# Tuning a nanobody against an HMA domain-containing protein

The nanobody covers a largely helical surface of its target, an HMA domain-containing protein, where hydrophobic side chains lie among charged and polar ones.

Target sequence: METLDHIHVFKTNLGLVCPNCEVHKLLDALDEISDWNVDCEDVDCVLRVVSEKLRPTTIINIIKSFGYECAELQ

Starting nanobody: QVQLVESGGGLAQAGGSLRLSCAASGRISLIIYTAWFRQPPGKEREFVAAGFRFDGTTYYADSVKGRFTISRDNAKNTVYLQMNSLKPEDTAVYYCAANDDGSPDYERFYDYWGQGTQVTVSS

Predicted complex (target, then binder):
């Protein structure tokens, strides 16, 4: 199991993500995402996504589809 | 909450081409897959093709691979089915569908459907 290769981290301007908001619903609906969270206390609003199959560019497209900024953190 | 409107159906000759369009409107933010299904005369509705909204991932039924191409115009929220090398067995009502939960090729996971457009391919 290569868990570190499947953890993707992004700088965003998301903010608080509530259980009923559309971003939360979509991320929860994707079977390809096994876990995710947003650290709203971080200056970068870091999004962490665990996915074996999704590429970082796809995750960026998902977040941008809701009108937020999203870039991969190195 | 999502409305789907198909267009582009009609009559074609074998070996010809048609392009179907599916325009989506309403609360499209939660759509994950948009797909085409078809119902041939006297048969059950069957999967044709699906596209993932967020990248170029596509899926095709074996019967249409190499002949049909699904594509997307995100600016217009429109999905296309380019049908080339048409055969009489492609005659069917073609339905556009969208899902917000699950698998790209199972009809039961599609909650939003258009009214269908007739495609007829003559010999």
């Amino acid at each position: 199991m290569e868990t570190l290769d499947h953890i993707h981290v992004f700088k965003t301007n998301l903010g608080l993500v509530c259980p009923n908001c559309e971003v939360h619903k979509l991320l929860d609906a994707l079977d390809e995402i096994s876990d995710w969270n947003v650290d709203c206390e971080d200056v970068d609003c870091v999004l962490r996504v665990v996915s074996e199959k999704l590429r970082p560019t796809t995750i960026i497209n998902i977040i941008k589809s809701f009108g937020y900024e999203c870039a991969e953190l190195q | 909450q999502v409305q789907l409107v198909e267009s582009g159906g009609g009559l074609a000759q074998a070996g010809g081409s048609l392009r179907l369009s599916c325009a989506a409107s309403g609360r499209i933010s939660l759509i994950i897959y948009t797909a085409w299904f078809r119902q041939p005369p006297g048969k059950e509705r069957e999967f044709v093709a699906a596209g993932f909204r967020f990248d170029g991932t596509t899926y095709y039924a074996d019967s249409v691979k190499g002949r049909f191409t699904i594509s997307r115009d995100n600016a217009k929220n429109t999905v296309y089915l380019q049908m080339n090398s048409l055969k009489p067995e492609d005659t069917a009502v073609y339905y556009c569908a969208a899902n917000d939960d699950g698998s790209p090729d199972y009809e039961r996971f599609y909650d939003y459907w258009g009214q269908g457009t007739q495609v007829t391919v003559s010999s």

Residues are numbered sequentially along each chain, not by an antibody scheme. All structures and binding effects here are computed, and only experiments could confirm them. Each variant is made from, and compared with, the best design so far, called the reference.

## D101->R

What happens when arginine replaces aspartate at this CDR3 position? The predicted effect is positive, and the variant becomes the reference. Both side chains only graze target A29, so direct contacts do not explain the gain. The charge reversal may suit a target that is acidic overall.

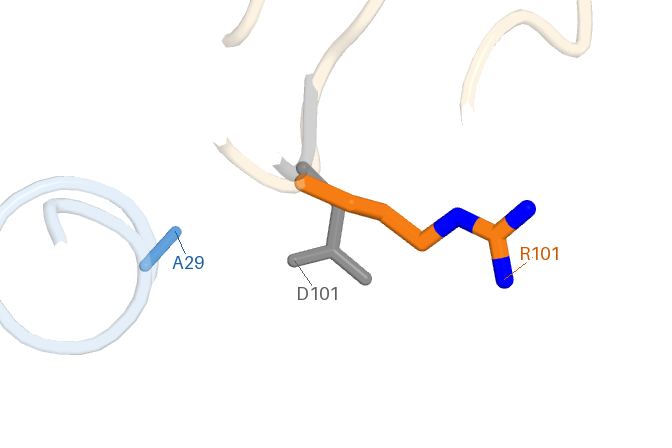
D101->R beside target A29, with the old side chain gray, the new one orange and the target's residue blue. The close-ups each come from a single predicted structure, whose polar contacts are dashed; a bond that most other predictions lack is treated as absent in the text.

## D100->N

How does swapping the neighboring CDR3 aspartate for its amide fare? It is far inferior by the score and is dropped. Either residue just brushes target A29, and binder L30 even gains packing against target L26. The contacts leave the loss unexplained, though the negative charge might support the loop's shape.

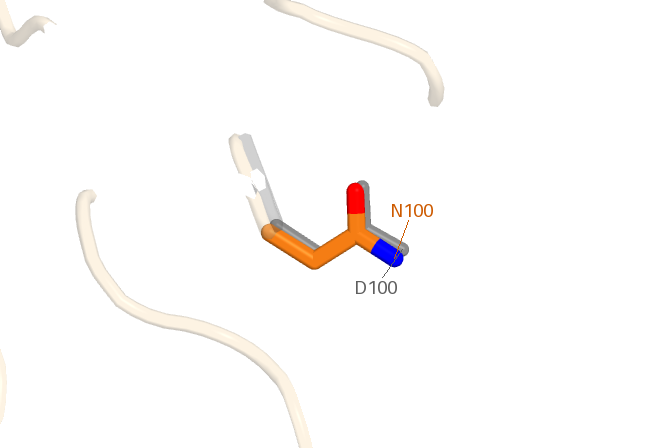
D100->N, with no target residue near enough to draw.

## R27->Y, L30->I and D55->N

What comes of pairing two CDR1 mutations with one in CDR2? The predicted effect is strongly negative, so the reference stays. In the reference, binder R27 forms a salt bridge with target E22, binder L30 rests against target E22 and K25, and binder D55 hydrogen-bonds to target T58. The variant cannot be placed reliably on the target. Lost charges or isoleucine's different branching could be responsible, but no single mutation can be blamed.

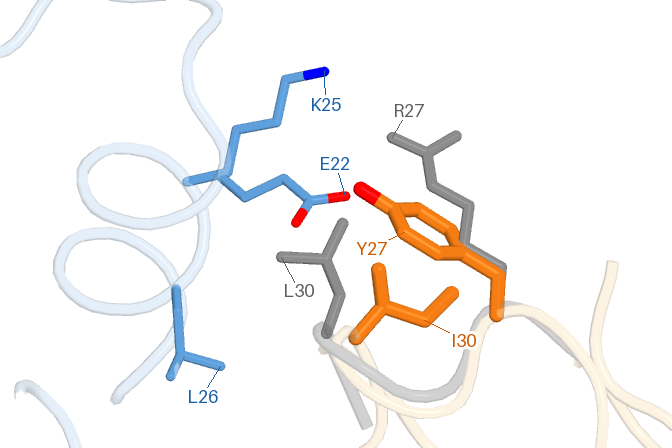
L30->I and R27->Y laid onto the reference pose, with target E22, K25 and L26.

## R108->E

Does a charge reversal further along CDR3 matter? The predicted effect is neutral, and arginine stays. Neither side chain keeps a steady contact with the target.

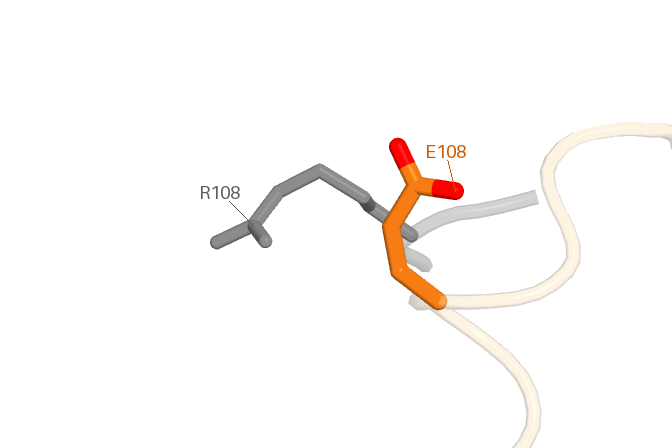
R108->E, with no target residue in drawing range.

## S29->V, I32->V and Y59->H

How do two CDR1 valines and a CDR2 histidine compare with the reference? They are far inferior by the score and are discarded. Binder S29 normally hydrogen-bonds to target E22, binder I32 nestles against target L26, A29 and L30, and binder Y59 skims target E32. The variant has no dependable modelled pose. Valine lacks serine's hydroxyl and fills less space than isoleucine, both plausible costs, although the three mutations are not separated.

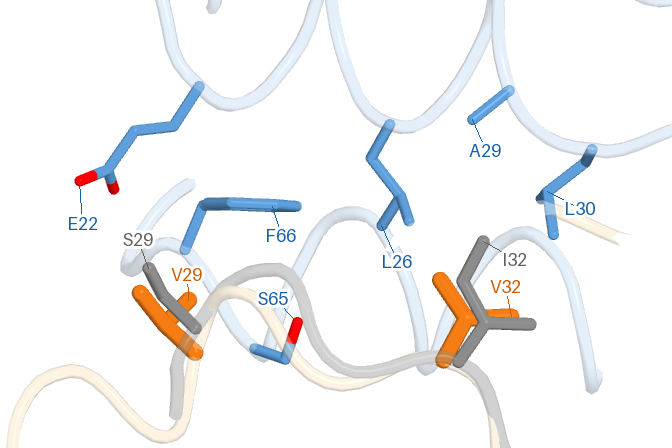
I32->V and S29->V among target E22, L26, A29, L30, S65 and F66.

## G56->D, D100->E and D105->L

What follows from one CDR2 mutation and two in CDR3? The variant is superior by the score, and all three enter the reference. Binder positions 56 and 105 have no lasting target contact before or after, and E100 grazes target A29 as aspartate does. Binder L30 gains packing against target L26, but that also accompanies the unfavorable D100->N, so the source of the gain is unclear.

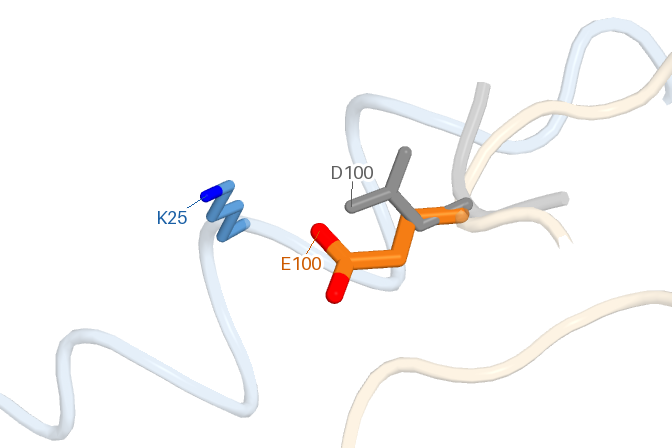
D100->E near target K25.

## Y33->L

What if leucine replaces this CDR1 tyrosine? The predicted effect is strongly negative, and tyrosine is kept. Binder Y33 has only a glancing contact with target E32, yet the variant's placement becomes uncertain. So light a contact hardly explains this; the aromatic ring may instead brace the binding loops.

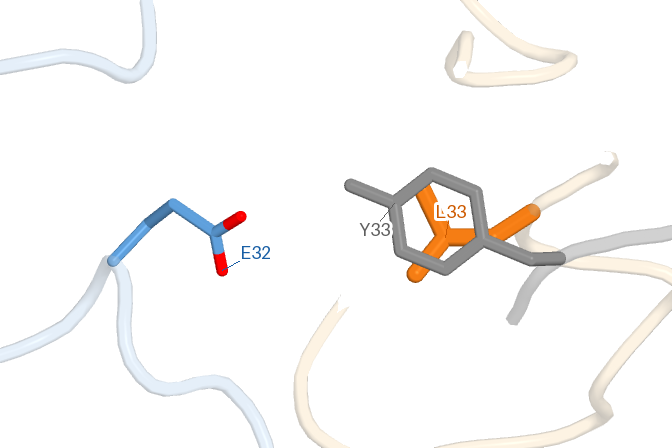
Y33->L beside target E32.

## D55->T

How does threonine fare at this CDR2 position? It is far inferior by the score and is set aside. Binder D55 hydrogen-bonds to target T58 and lies against it, whereas the variant yields no trustworthy pose. A neutral, branched threonine probably cannot reproduce the carboxylate's charge and hydrogen-bond geometry.

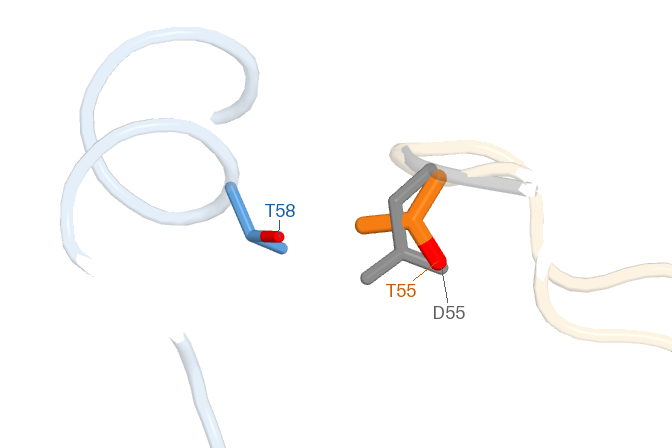
D55->T laid onto the reference pose, with target T58.

## S29->R

What does a long, cationic side chain do here in CDR1? The predicted effect is neutral, so serine remains. In the current reference, binder S29 hydrogen-bonds to target E22 and lies against target F66. Arginine packs against both and forms a salt bridge with that glutamate. The cost of ordering and desolvating it may cancel any benefit.

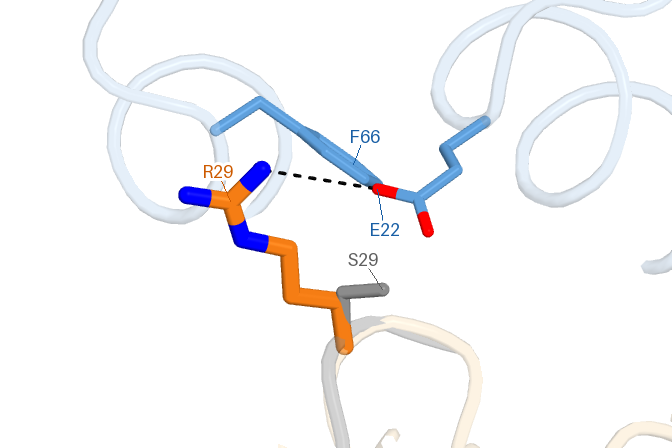
S29->R with target E22 and F66.

## G102->S

What results from giving this CDR3 glycine a small side chain? The predicted effect is positive, and the variant is the new reference. Glycine only skims target A29 and D31. Serine packs against target D31, hydrogen-bonds to its backbone and also hydrogen-bonds to target E32. A compact polar residue appears well matched to this acidic loop.

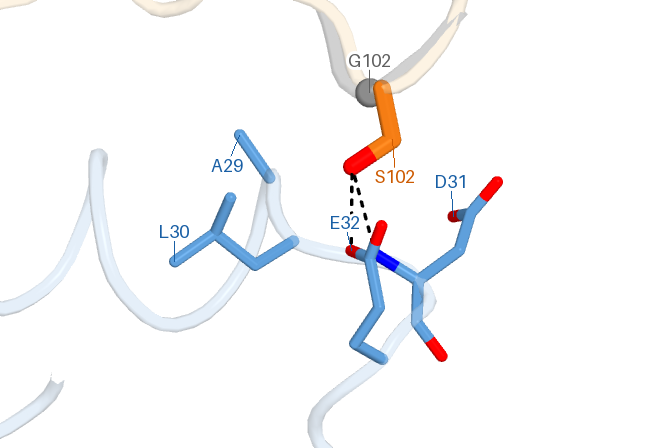
G102->S beside target A29, L30, D31 and E32.

## I28->T

Does a more polar residue at this CDR1 position make a difference? The variant is about level by the score and is not adopted. Although its neighbors in the chain engage target E22, binder position 28 makes no persistent target contact with either side chain.

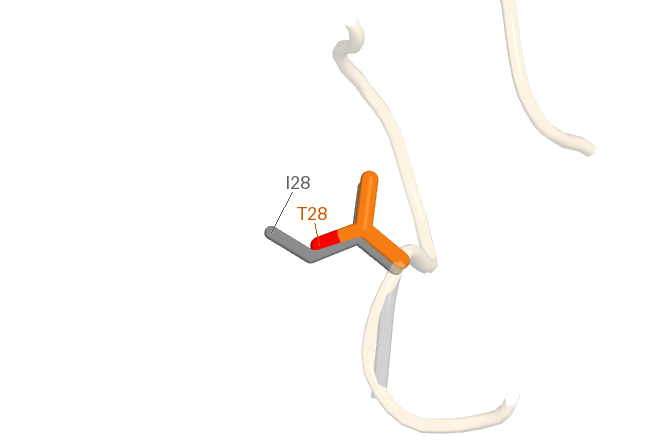
I28->T, with no target residue close enough to show.

## F54->L

What happens when this CDR2 aromatic becomes aliphatic? The variant is far inferior by the score, and phenylalanine stays. Binder F54 sits against target L26, N61 and I62, with a backbone hydrogen bond to that asparagine. With leucine, no convincing pose emerges. Since leucine retains both the backbone groups and a hydrophobic character, the ring's size and flat shape probably matter.

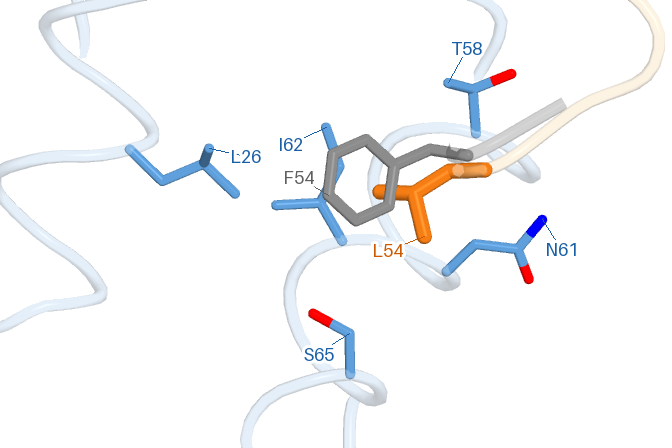
F54->L laid onto the reference pose, with target L26, T58, N61, I62 and S65.

## S103->K

How does lysine perform at this CDR3 position? The predicted effect is neutral, and the reference is unchanged. Serine has no stable target contact, while lysine reaches target D31 to form a salt bridge. Such surface ion pairs often gain little over hydration by water, which may be the case here.

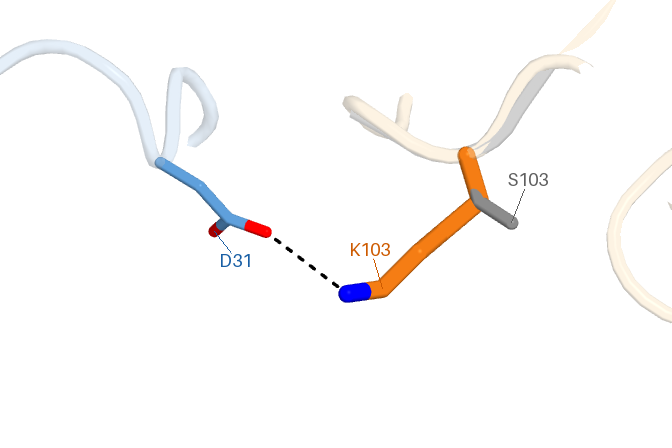
S103->K beside target D31.

## R108->E on the current reference

What does this CDR3 charge reversal do now that the loop carries other mutations? It is again about level by the score and is left out. Neither residue engages the target steadily, which suggests that overall charge alone does not set the outcome.

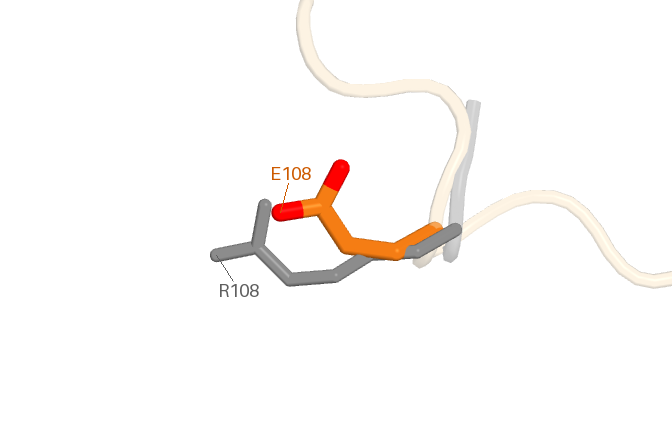
R108->E, with no target residue near enough to appear.

## E100->D, S102->G and F109->L

What comes of restoring two starting CDR3 residues while adding a leucine to the same loop? The predicted effect is strongly negative, and none is retained. Binder position 100 still grazes target A29, and binder position 109 still lacks a steady contact. Glycine gives up serine's hydrogen bonds to target D31 and E32, a likely contributor given the result of G102->S alone, though the other mutations may add to the loss. New packing of binder L30 against target F66 does not compensate.

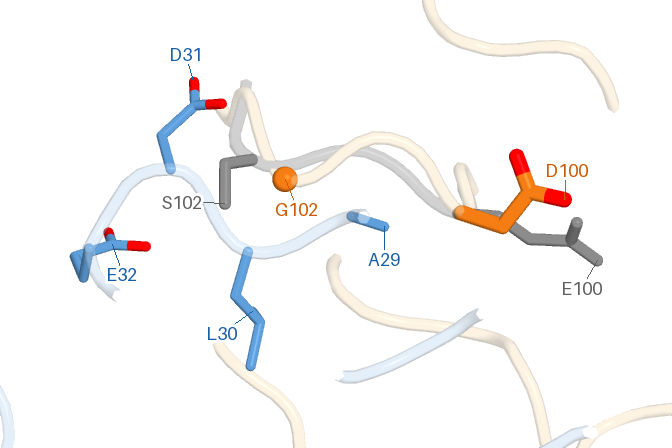
S102->G and E100->D with target A29, L30, D31 and E32.

## I31->V

Does shortening this CDR1 side chain matter? The predicted effect is neutral, so isoleucine stays. Neither residue holds a contact with the target, and added packing between binder F54 and target S65 brings no evident benefit.

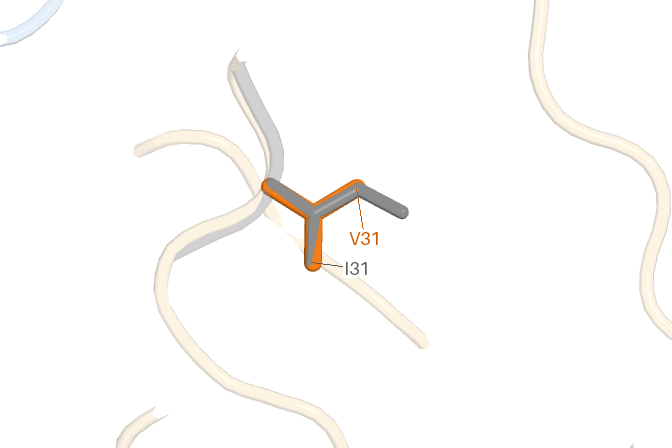
I31->V, with no target residue within drawing distance.

## F109->Y

What does adding a hydroxyl to this CDR3 ring do? The variant roughly ties the reference by the score and is not carried forward. Neither ring makes a sustained target contact, consistent with the lack of change.

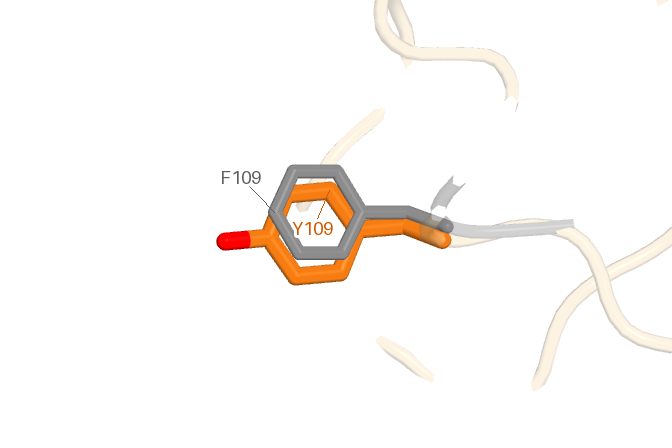
F109->Y, with no target residue close enough to draw.

## S29->R, L30->G and S102->G

How does a CDR1 arginine combine with glycines in CDR1 and CDR3? The variant is far inferior by the score, and the reference stands. Arginine again trades serine's hydrogen bond to target E22 for a salt bridge. Binder L30 covers target E22, K25 and L26, but glycine merely brushes the last of these, and binder G102 loses the hydrogen bonds to target D31 and E32.

Elsewhere, binder I32 loses its packing with target L26 and binder F54 its packing with target N61, while binder Y33 gains a hydrogen bond to target E32. Because S29->R alone is neutral on an earlier reference, the glycines are the likelier causes, in unknown proportions.

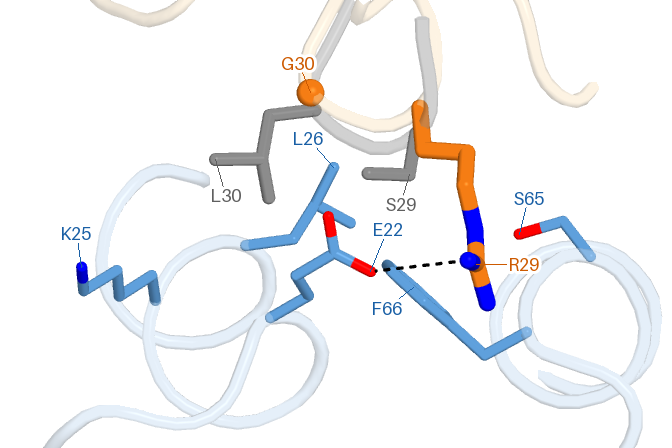
S29->R and L30->G with target E22, K25, L26, S65 and F66.

## The final design and what the target wants

The best design carries G56->D, D100->E, D101->R, G102->S and D105->L. It is far superior to the start by the score, and its interface is predicted with confidence.

Final nanobody: QVQLVESGGGLAQAGGSLRLSCAASGRISLIIYTAWFRQPPGKEREFVAAGFRFDDTTYYADSVKGRFTISRDNAKNTVYLQMNSLKPEDTAVYYCAANERSSPLYERFYDYWGQGTQVTVSS

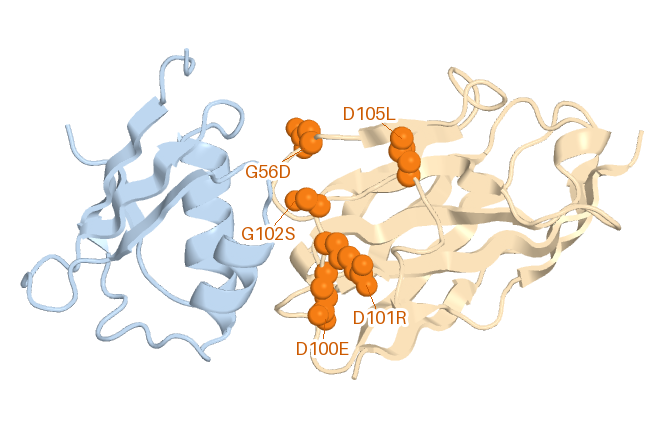
The whole final complex, with the target pale blue, the binder pale orange and side chains that differ from the start as orange spheres.

The predictions favor a well-filled hydrophobic center. Binder L30 and I32 supply aliphatic bulk around target L26, binder F52 covers target L30, and binder F54 lays an aromatic side chain against target L26, N61 and I62.

Around that center, they favor well-placed polar groups. Binder R27 and S29 engage target E22, with arginine also tolerated in place of the serine. Binder D55 hydrogen-bonds to target T58 and, in the final model, forms a salt bridge with target R55. Binder S102 offers a small hydrogen-bonding side chain to the loop at target D31 and E32. Despite their slight contacts, tyrosine at binder position 33, an acid at 100 and arginine at 101 are also preferred.

The changes to avoid, by these predictions, are shrinking the central hydrophobic residues and removing the hydrogen bonds of binder D55 or S102. Extra salt bridges at the edge bring no clear predicted gain.